A protein face built from beta strands poses a chemical problem: a binder must cover its greasy side chains while accommodating the polar groups between them. The target here, a galectin from Caenorhabditis briggsae, offers such a face, bordered by loops.

Target sequence: MEDFPHSLCATWHLPIAQNLHEIKFVHLVGVGATVIHVDGEVVLHRSSYSGKSGKDHFQIKSADCLITVISTATIHECILYVNGKRFSEYAKWYSNHFATWKPKIVGVDIRVVLDKSTMELWANGRVVECTTNFTESGTIRNFELDPNMKIPSAIVTSDKEYSNHTLMVDGEMVPLFEEIDEKEHKLEF

Starting minibinder, 64 residues: MKRSFYQKFKNKEDVILVIEVARTEIGITQKEMKENPEDEEKYEENKDKVKKLKELISILKEQL

In silico complex, binder last:
Amino acid sequence: MEDFPHSLCATWHLPIAQNLHEIKFVHLVGVGATVIHVDGEVVLHRSSYSGKSGKDHFQIKSADCLITVISTATIHECILYVNGKRFSEYAKWYSNHFATWKPKIVGVDIRVVLDKSTMELWANGRVVECTTNFTESGTIRNFELDPNMKIPSAIVTSDKEYSNHTLMVDGEMVPLFEEIDEKEHKLEF
Amino acid sequence: MKRSFYQKFKNKEDVILVIEVARTEIGITQKEMKENPEDEEKYEENKDKVKKLKELISILKEQL
Repeated sequence: MEDFPHSLCATWHLPIAQNLHEIKFVHLVGVGATVIHVDGEVVLHRSSYSGKSGKDHFQIKSADCLITVISTATIHECILYVNGKRFSEYAKWYSNHFATWKPKIVGVDIRVVLDKSTMELWANGRVVECTTNFTESGTIRNFELDPNMKIPSAIVTSDKEYSNHTLMVDGEMVPLFEEIDEKEHKLEF
Repeated sequence: MKRSFYQKFKNKEDVILVIEVARTEIGITQKEMKENPEDEEKYEENKDKVKKLKELISILKEQL
């Protein structure tokens, strides 16, 4: 009974522009079935017909995605590539172009994203209108984080050359938010 | 020895997802068996596959 099936299940949170997508990968080892979900919807189902390689291509918006499995006798590693980059490299590229914060308002996370090149601001994927005021050391961009609760918030940009951005919500600084490292997608059996 | 082959999950949502994938594969396999009973070798392979998937589901439910 050494050929009992087991399962691989891996999850990634992939930021693309203002949005965050959840990718779940399920592979039933020993049977051969593969399923990929994006944001709760099946985007790929590969039948149990073969023990073929685990290279699975799919697209999320403008991103070309590939999941592959590297297997040894004791280790399975699920690797996500986005636009030809390993997920960790894509995440670094993303953080160079977008700043992300995740303040918690009345027990609910709000995902705030700033495009560093255009200075566009989003909250939970919706455009946020700002009033900009210039200071001696940079700018302060005031807005309301939630249109219904009118929570006073600001992006403070303090260094023109480095474009350092700080989010203030109701007078409190919110730390930058970073996605979890890919290391959690390496599974030992 | 058998249980050393099964992933330990960090959360129940993932366990439920894998169980549903296994149930779907069972359904596909049983439909093939019903529609193609004359291929005895394939029928027995599919019967074994369904047995293995049901055992996988049983073990996964222990993590719920």

All structures and binding changes described here come from computation, not from laboratory measurement. Each design alters the current lead, which at first is the starting binder.

## Design 1: Leu17 and Ile28

Binder Leu17 rests on target Lys24 and Val26, while binder Ile28 grazes target His45. What consequence does changing leucine 17 to glutamate and isoleucine 28 to asparagine have?

Predicted binding becomes weaker. Glu17 keeps both contacts and adds a salt bridge to target Lys24 and a hydrogen bond to target His37. These may not repay the cost of stripping water from a charge.

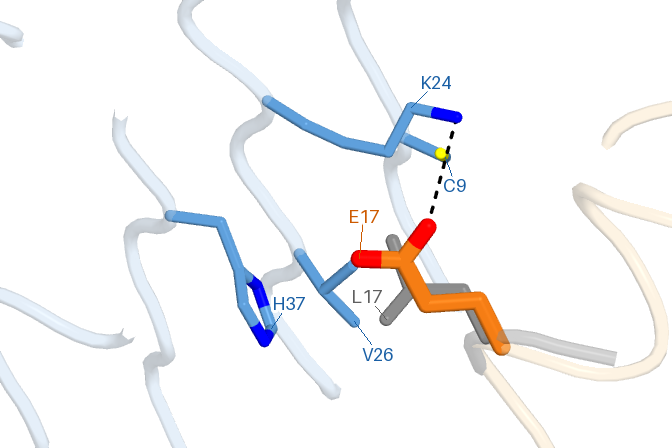
Binder leucine 17 to glutamate, with the old side chain gray, the new one orange, and target Cys9, Lys24, Val26 and His37 blue. Dashes in these pictures mark polar contacts in a single prediction; the description keeps to bonds found in a majority of the models.

## Design 2: Phe5 and Phe9

Binder Phe5 makes a backbone hydrogen bond to target His6, and binder Phe9 touches target Cys9. Is changing phenylalanines 5 and 9 to tyrosine likely to be harmful?

No, it is predicted to be beneficial, and this becomes the current lead. Tyr5 keeps the backbone bond, while Tyr9 stays on Cys9 and hydrogen-bonds to the backbone and side chain of target Ser7. Those new bonds plausibly contribute, though neither replacement is tested alone.

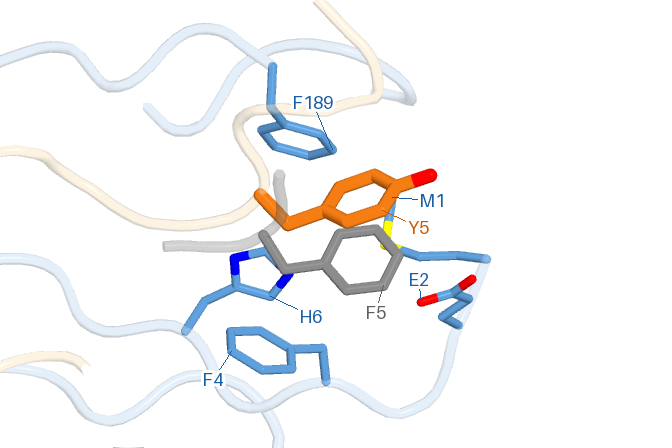
Binder phenylalanine 5 to tyrosine, near target Phe4, His6 and Phe189.

## Design 3: Ile28 and Leu53

Binder Ile28 now meets target Tyr49, and binder Leu53 sits on target Val31. Does changing isoleucine 28 to valine and leucine 53 to methionine improve binding, or is it a liability?

It is a predicted liability. Both contacts persist and Met53 also reaches target Leu28, but binder Gln7 leaves target Leu187 and binder Glu25 leaves Val31. The longer side chain may shift the fit.

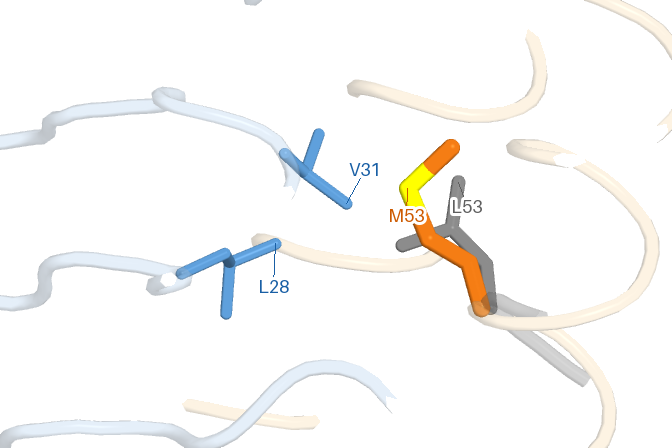
Binder leucine 53 to methionine, near target Leu28 and Val31.

## Design 4: Tyr5 and Glu25

Binder Tyr5 bonds through its backbone to target His6. Binder Glu25 touches target Val31, Ala33 and Ser47 and hydrogen-bonds to Ser48. Does changing tyrosine 5 to asparagine and glutamate 25 to histidine help or hurt?

It hurts predicted binding badly. Asn5 trades His6 for target Glu188 and Phe189, and His25 loses the Ser48 bonds. Either lost anchor could be responsible.

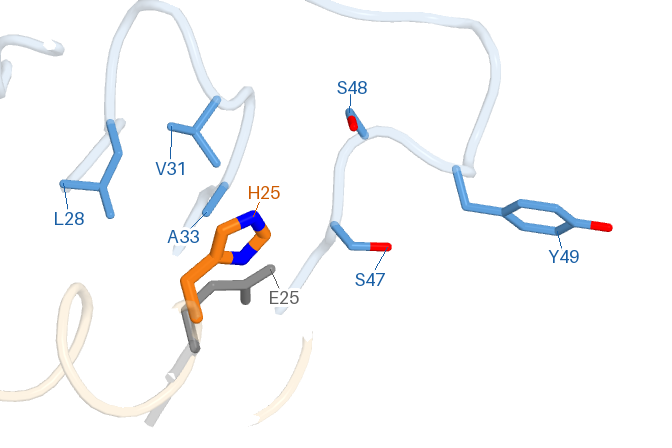
Binder glutamate 25 to histidine, near target Val31, Ala33, Ser47 and Ser48.

## Design 5: Ser4 and Leu53

Binder Ser4 has no lasting partner, and binder Leu53 touches target Val31. Would changing serine 4 to phenylalanine and leucine 53 to tyrosine leave binding unaffected?

No, predicted binding drops sharply. The new phenylalanine meets target Phe4, and Tyr53 adds target Leu28 and a hydrogen bond to target Ser48. Binder Glu25 loses a bond to that serine, suggesting that the bulky ring disturbs its neighbors.

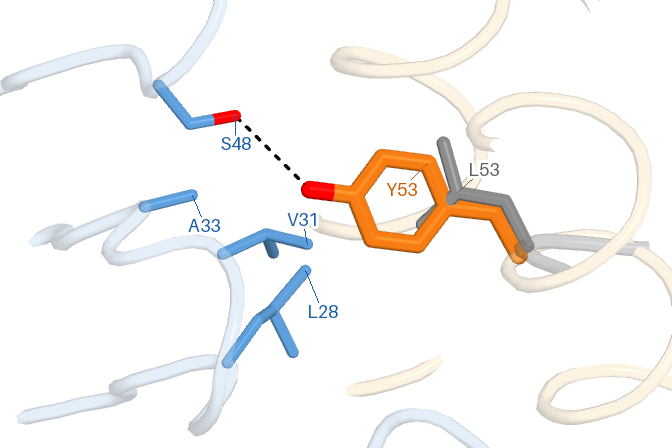
Binder leucine 53 to tyrosine, near target Leu28, Val31, Ala33 and Ser48.

## Design 6: Leu17 and Leu60

Binder Leu17 lies against target Lys24 and Val26, while binder Leu60 brushes target Ser7. Which way does affinity move on changing leucine 17 to phenylalanine and leucine 60 to isoleucine?

Computed affinity moves downward. Phe17 adds target His37, Ile60 has no stable contact, and binder Tyr9 loses its bond to the Ser7 backbone. The ring may fit these strands less well than leucine.

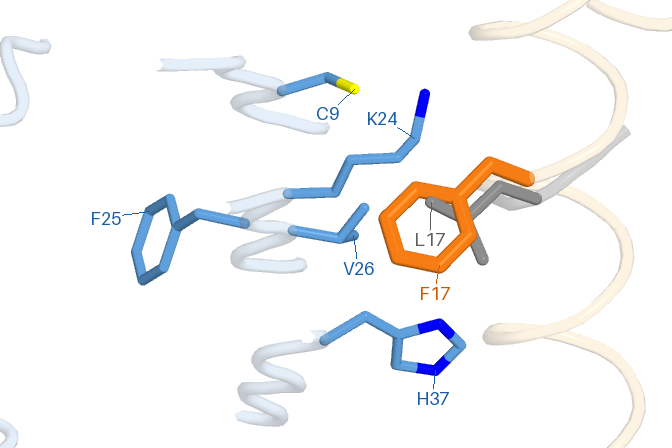
Binder leucine 17 to phenylalanine, near target Lys24, Val26 and His37.

## Design 7: Tyr5 and Glu20

Binder Tyr5 holds target His6 by a backbone bond, while binder Glu20 has no regular partner. What follows from changing tyrosine 5 to phenylalanine and glutamate 20 to serine?

Predicted binding is about unchanged, and the current lead stays. Phe5 only skims target Phe4, His6 and Phe189. The hydroxyl at position 5 seems dispensable, which hints that Tyr9 matters more in design 2.

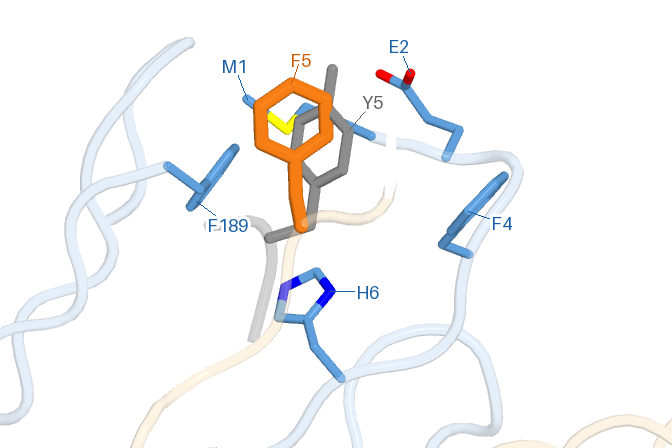
Binder tyrosine 5 to phenylalanine, near target Phe4, His6 and Phe189.

## Design 8: Leu17 and Ala22

Binder Leu17 covers target Lys24 and Val26, and binder Ala22 just reaches target Leu28. Is changing leucine 17 to alanine and alanine 22 to leucine likely to be harmful?

Yes, the prediction is far worse. The binder cannot be placed reliably, so contacts offer no explanation. Alanine may leave a gap, or the new leucine may crowd the interface.

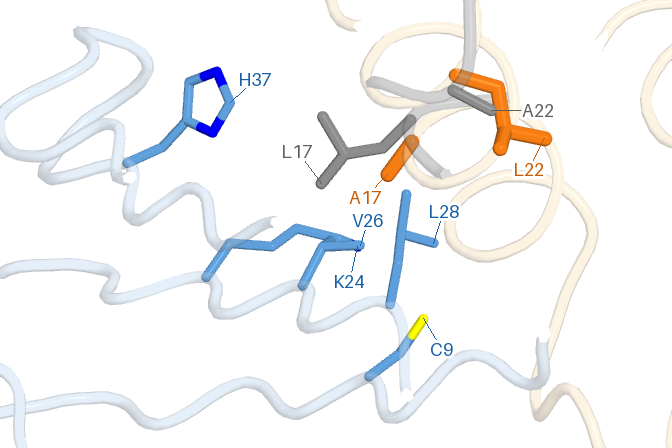
Binder leucine 17 to alanine and alanine 22 to leucine, with target Lys24, Val26 and Leu28.

## Design 9: Tyr9 and Lys49

Binder Tyr9 bonds to target Ser7 and touches Cys9; binder Lys49 bonds to target Ser48 and touches Val31. Is changing tyrosine 9 and lysine 49 to phenylalanine an improvement or a liability?

It is a liability for modelled binding. Phe9 lies on Ser7 and Cys9, and Phe49 on Val31, but neither side chain can hydrogen-bond to its serine, a likely cost.

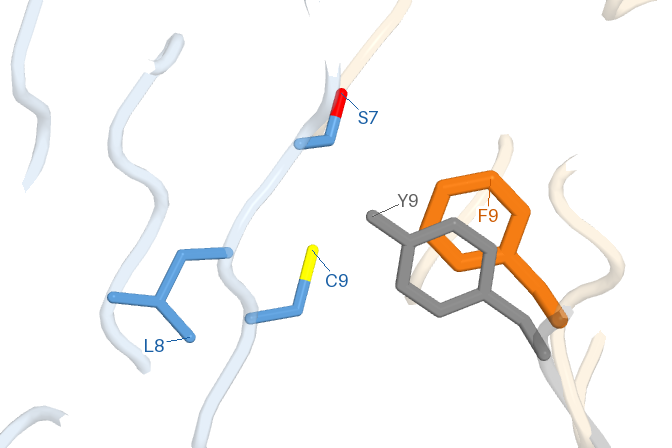
Binder tyrosine 9 to phenylalanine, near target Ser7, Leu8 and Cys9.

## Design 10: Tyr9 and Leu17

Binder Tyr9 engages target Ser7 and Cys9, and binder Leu17 spans target Lys24 and Val26. Does changing tyrosine 9 to phenylalanine and leucine 17 to isoleucine help or hurt?

It is predicted to hurt. Phe9 keeps only Cys9, and Ile17 only Lys24. Both the missing hydroxyl and isoleucine's different branching may matter.

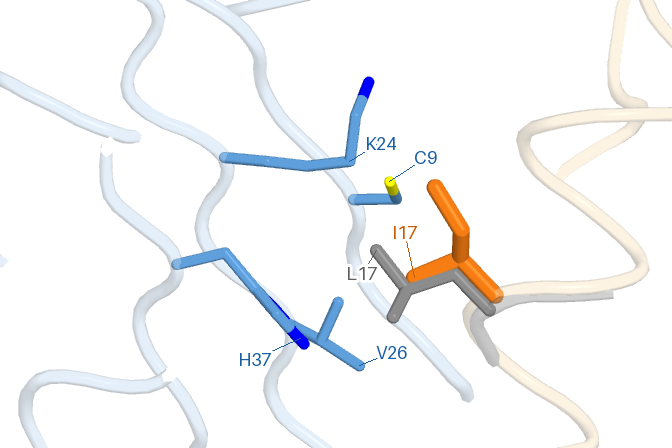
Binder leucine 17 to isoleucine, near target Lys24, Val26 and His37.

## Design 11: Gln7 and Val18

Binder Gln7 touches target Leu187, and binder Val18 nestles against target Cys9 and Val26. Would changing glutamine 7 to arginine and valine 18 to glutamate leave binding unaffected?

No, expected binding falls steeply. Arg7 finds no steady partner. Glu18 leaves Val26 and hydrogen-bonds to target Ser7, while binder Tyr9 loses Cys9 and a Ser7 bond. A charge in this greasy spot probably unsettles the tyrosine.

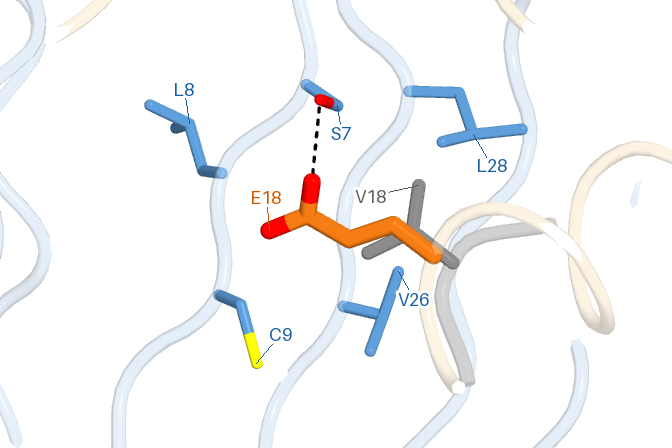
Binder valine 18 to glutamate, near target Ser7, Cys9 and Val26.

## Design 12: Leu53 and Glu55

Binder Leu53 rests on target Val31, and binder Glu55 grazes target Pro5. Which way does affinity move on changing leucine 53 to alanine and glutamate 55 to phenylalanine?

Predicted affinity moves upward, making this the current lead. Ala53 keeps Val31, Phe55 covers target Phe4 and Pro5, and binder Glu25 now bonds to target His45 and Ser47. The ring may bury nonpolar surface while alanine lets the helix settle, but their contributions cannot be separated.

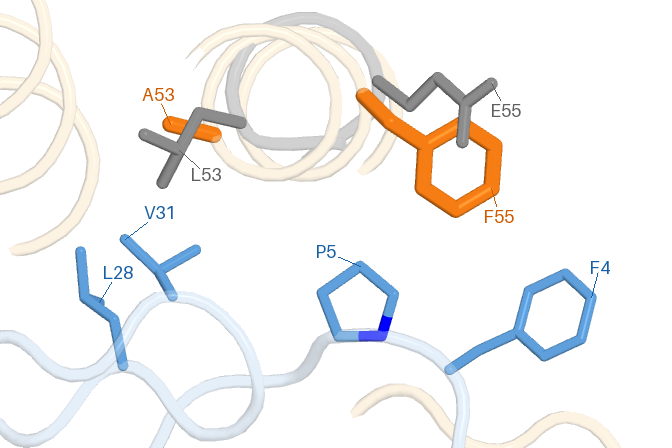
Binder leucine 53 to alanine and glutamate 55 to phenylalanine, near target Phe4, Pro5, Leu28 and Val31.

## Design 13: Glu25 and Lys49

Binder Glu25 touches target Ala33 and bonds to His45 and Ser47; binder Lys49 touches target Val31. What does changing glutamate 25 to tryptophan and lysine 49 to arginine do to binding?

Predicted binding weakens. Trp25 lies across Val31, Ala33 and Ser47 and bonds to the Ser47 backbone, while Arg49 moves to target Tyr49 and Ser50. Losing glutamate's hydrogen bonds may outweigh the added packing.

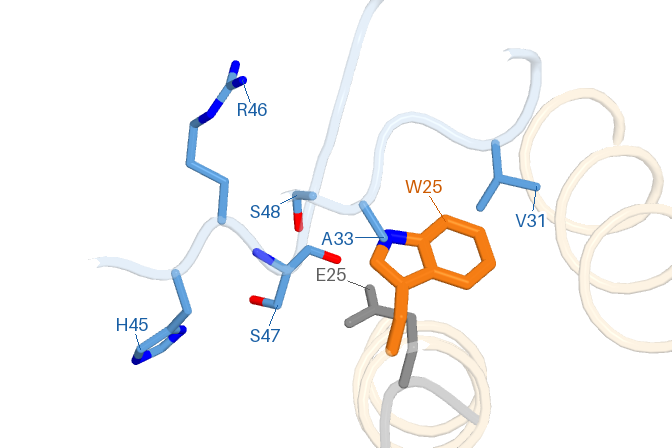
Binder glutamate 25 to tryptophan, near target Val31, Ala33, His45 and Ser47.

## Design 14: Ser4 and Gln7

Binder Ser4 brushes target Phe189, and binder Gln7 leans on target Leu187. Is changing serine 4 to threonine and glutamine 7 to arginine likely to be harmful?

No, it is predicted to be about neutral, and the current lead stays. Thr4 behaves like serine, and Arg7 adds a salt bridge to target Glu184, perhaps too exposed to help. This tolerance points to Glu18 as the likelier problem in design 11.

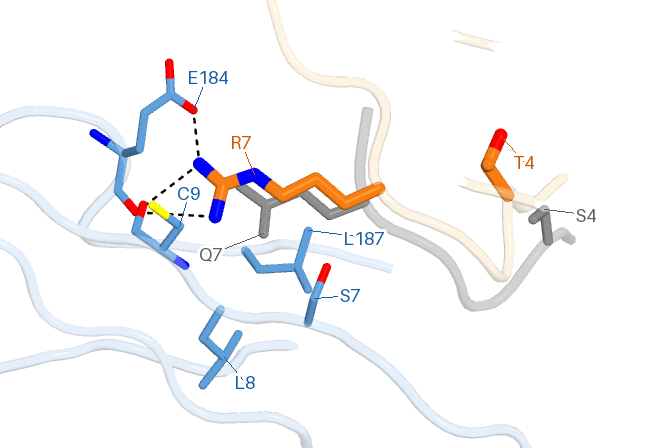
Binder glutamine 7 to arginine and serine 4 to threonine, with target Glu184 and Leu187.

## Design 15: Lys10 and Leu56

Binder Lys10 skims target Glu184, and binder Leu56 contacts target His6 and Leu28. Does changing lysine 10 to methionine and leucine 56 to phenylalanine improve binding, or is it a liability?

It is a large predicted liability. Met10 reaches target Cys9, and Phe56 adds target Pro5 and Ser7. Binder Tyr9 loses Cys9 and a Ser7 bond, so the newcomers appear to displace it.

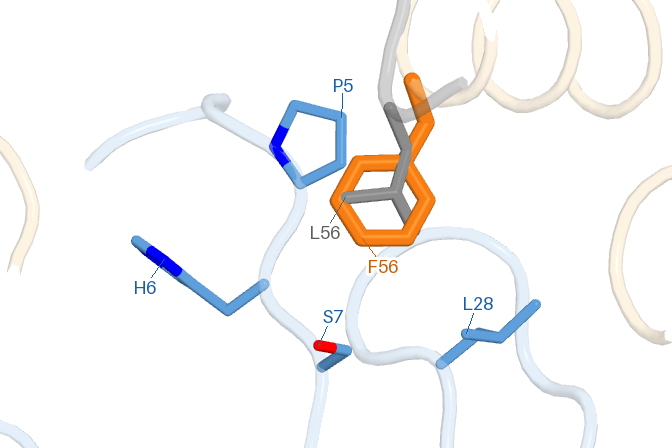
Binder leucine 56 to phenylalanine, near target Pro5, His6, Ser7 and Leu28.

## What the predictions favor

Design 12 is the best overall, with predicted binding far better than the start. It carries phenylalanines 5 and 9 to tyrosine, leucine 53 to alanine, and glutamate 55 to phenylalanine.

Final sequence: MKRSYYQKYKNKEDVILVIEVARTEIGITQKEMKENPEDEEKYEENKDKVKKAKFLISILKEQL

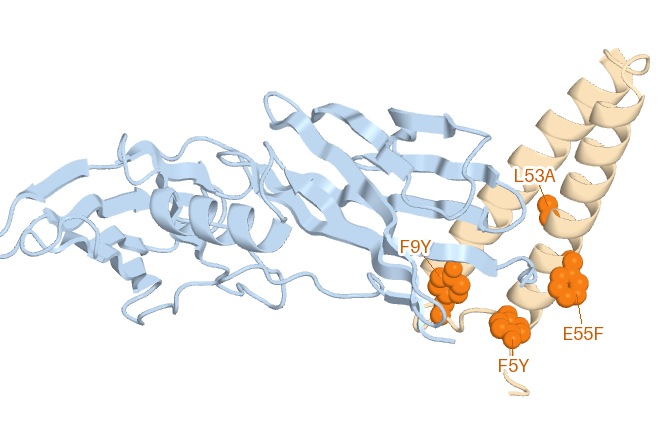
The final complex, with the target pale blue, the binder pale orange, and side chains that differ from the start as orange spheres.

Because replacements come in pairs, preferences at single positions are inferences. The predictions favor an aliphatic center, with binder Leu17, Val18 and Val21 around target Val26, and binder Leu56 on target His6 and Leu28. Around it they favor a tyrosine at binder position 9 bonding to target Ser7, a glutamate at 25 bonding to target His45 and Ser47, and a small residue at 53 together with an aromatic ring at 55 over target Phe4 and Pro5.

They disfavor charge at binder position 17 or 18, reshaping Leu17, rings at 25, longer or bulkier side chains at 53 or 56, and new contacts gained at the expense of Tyr9.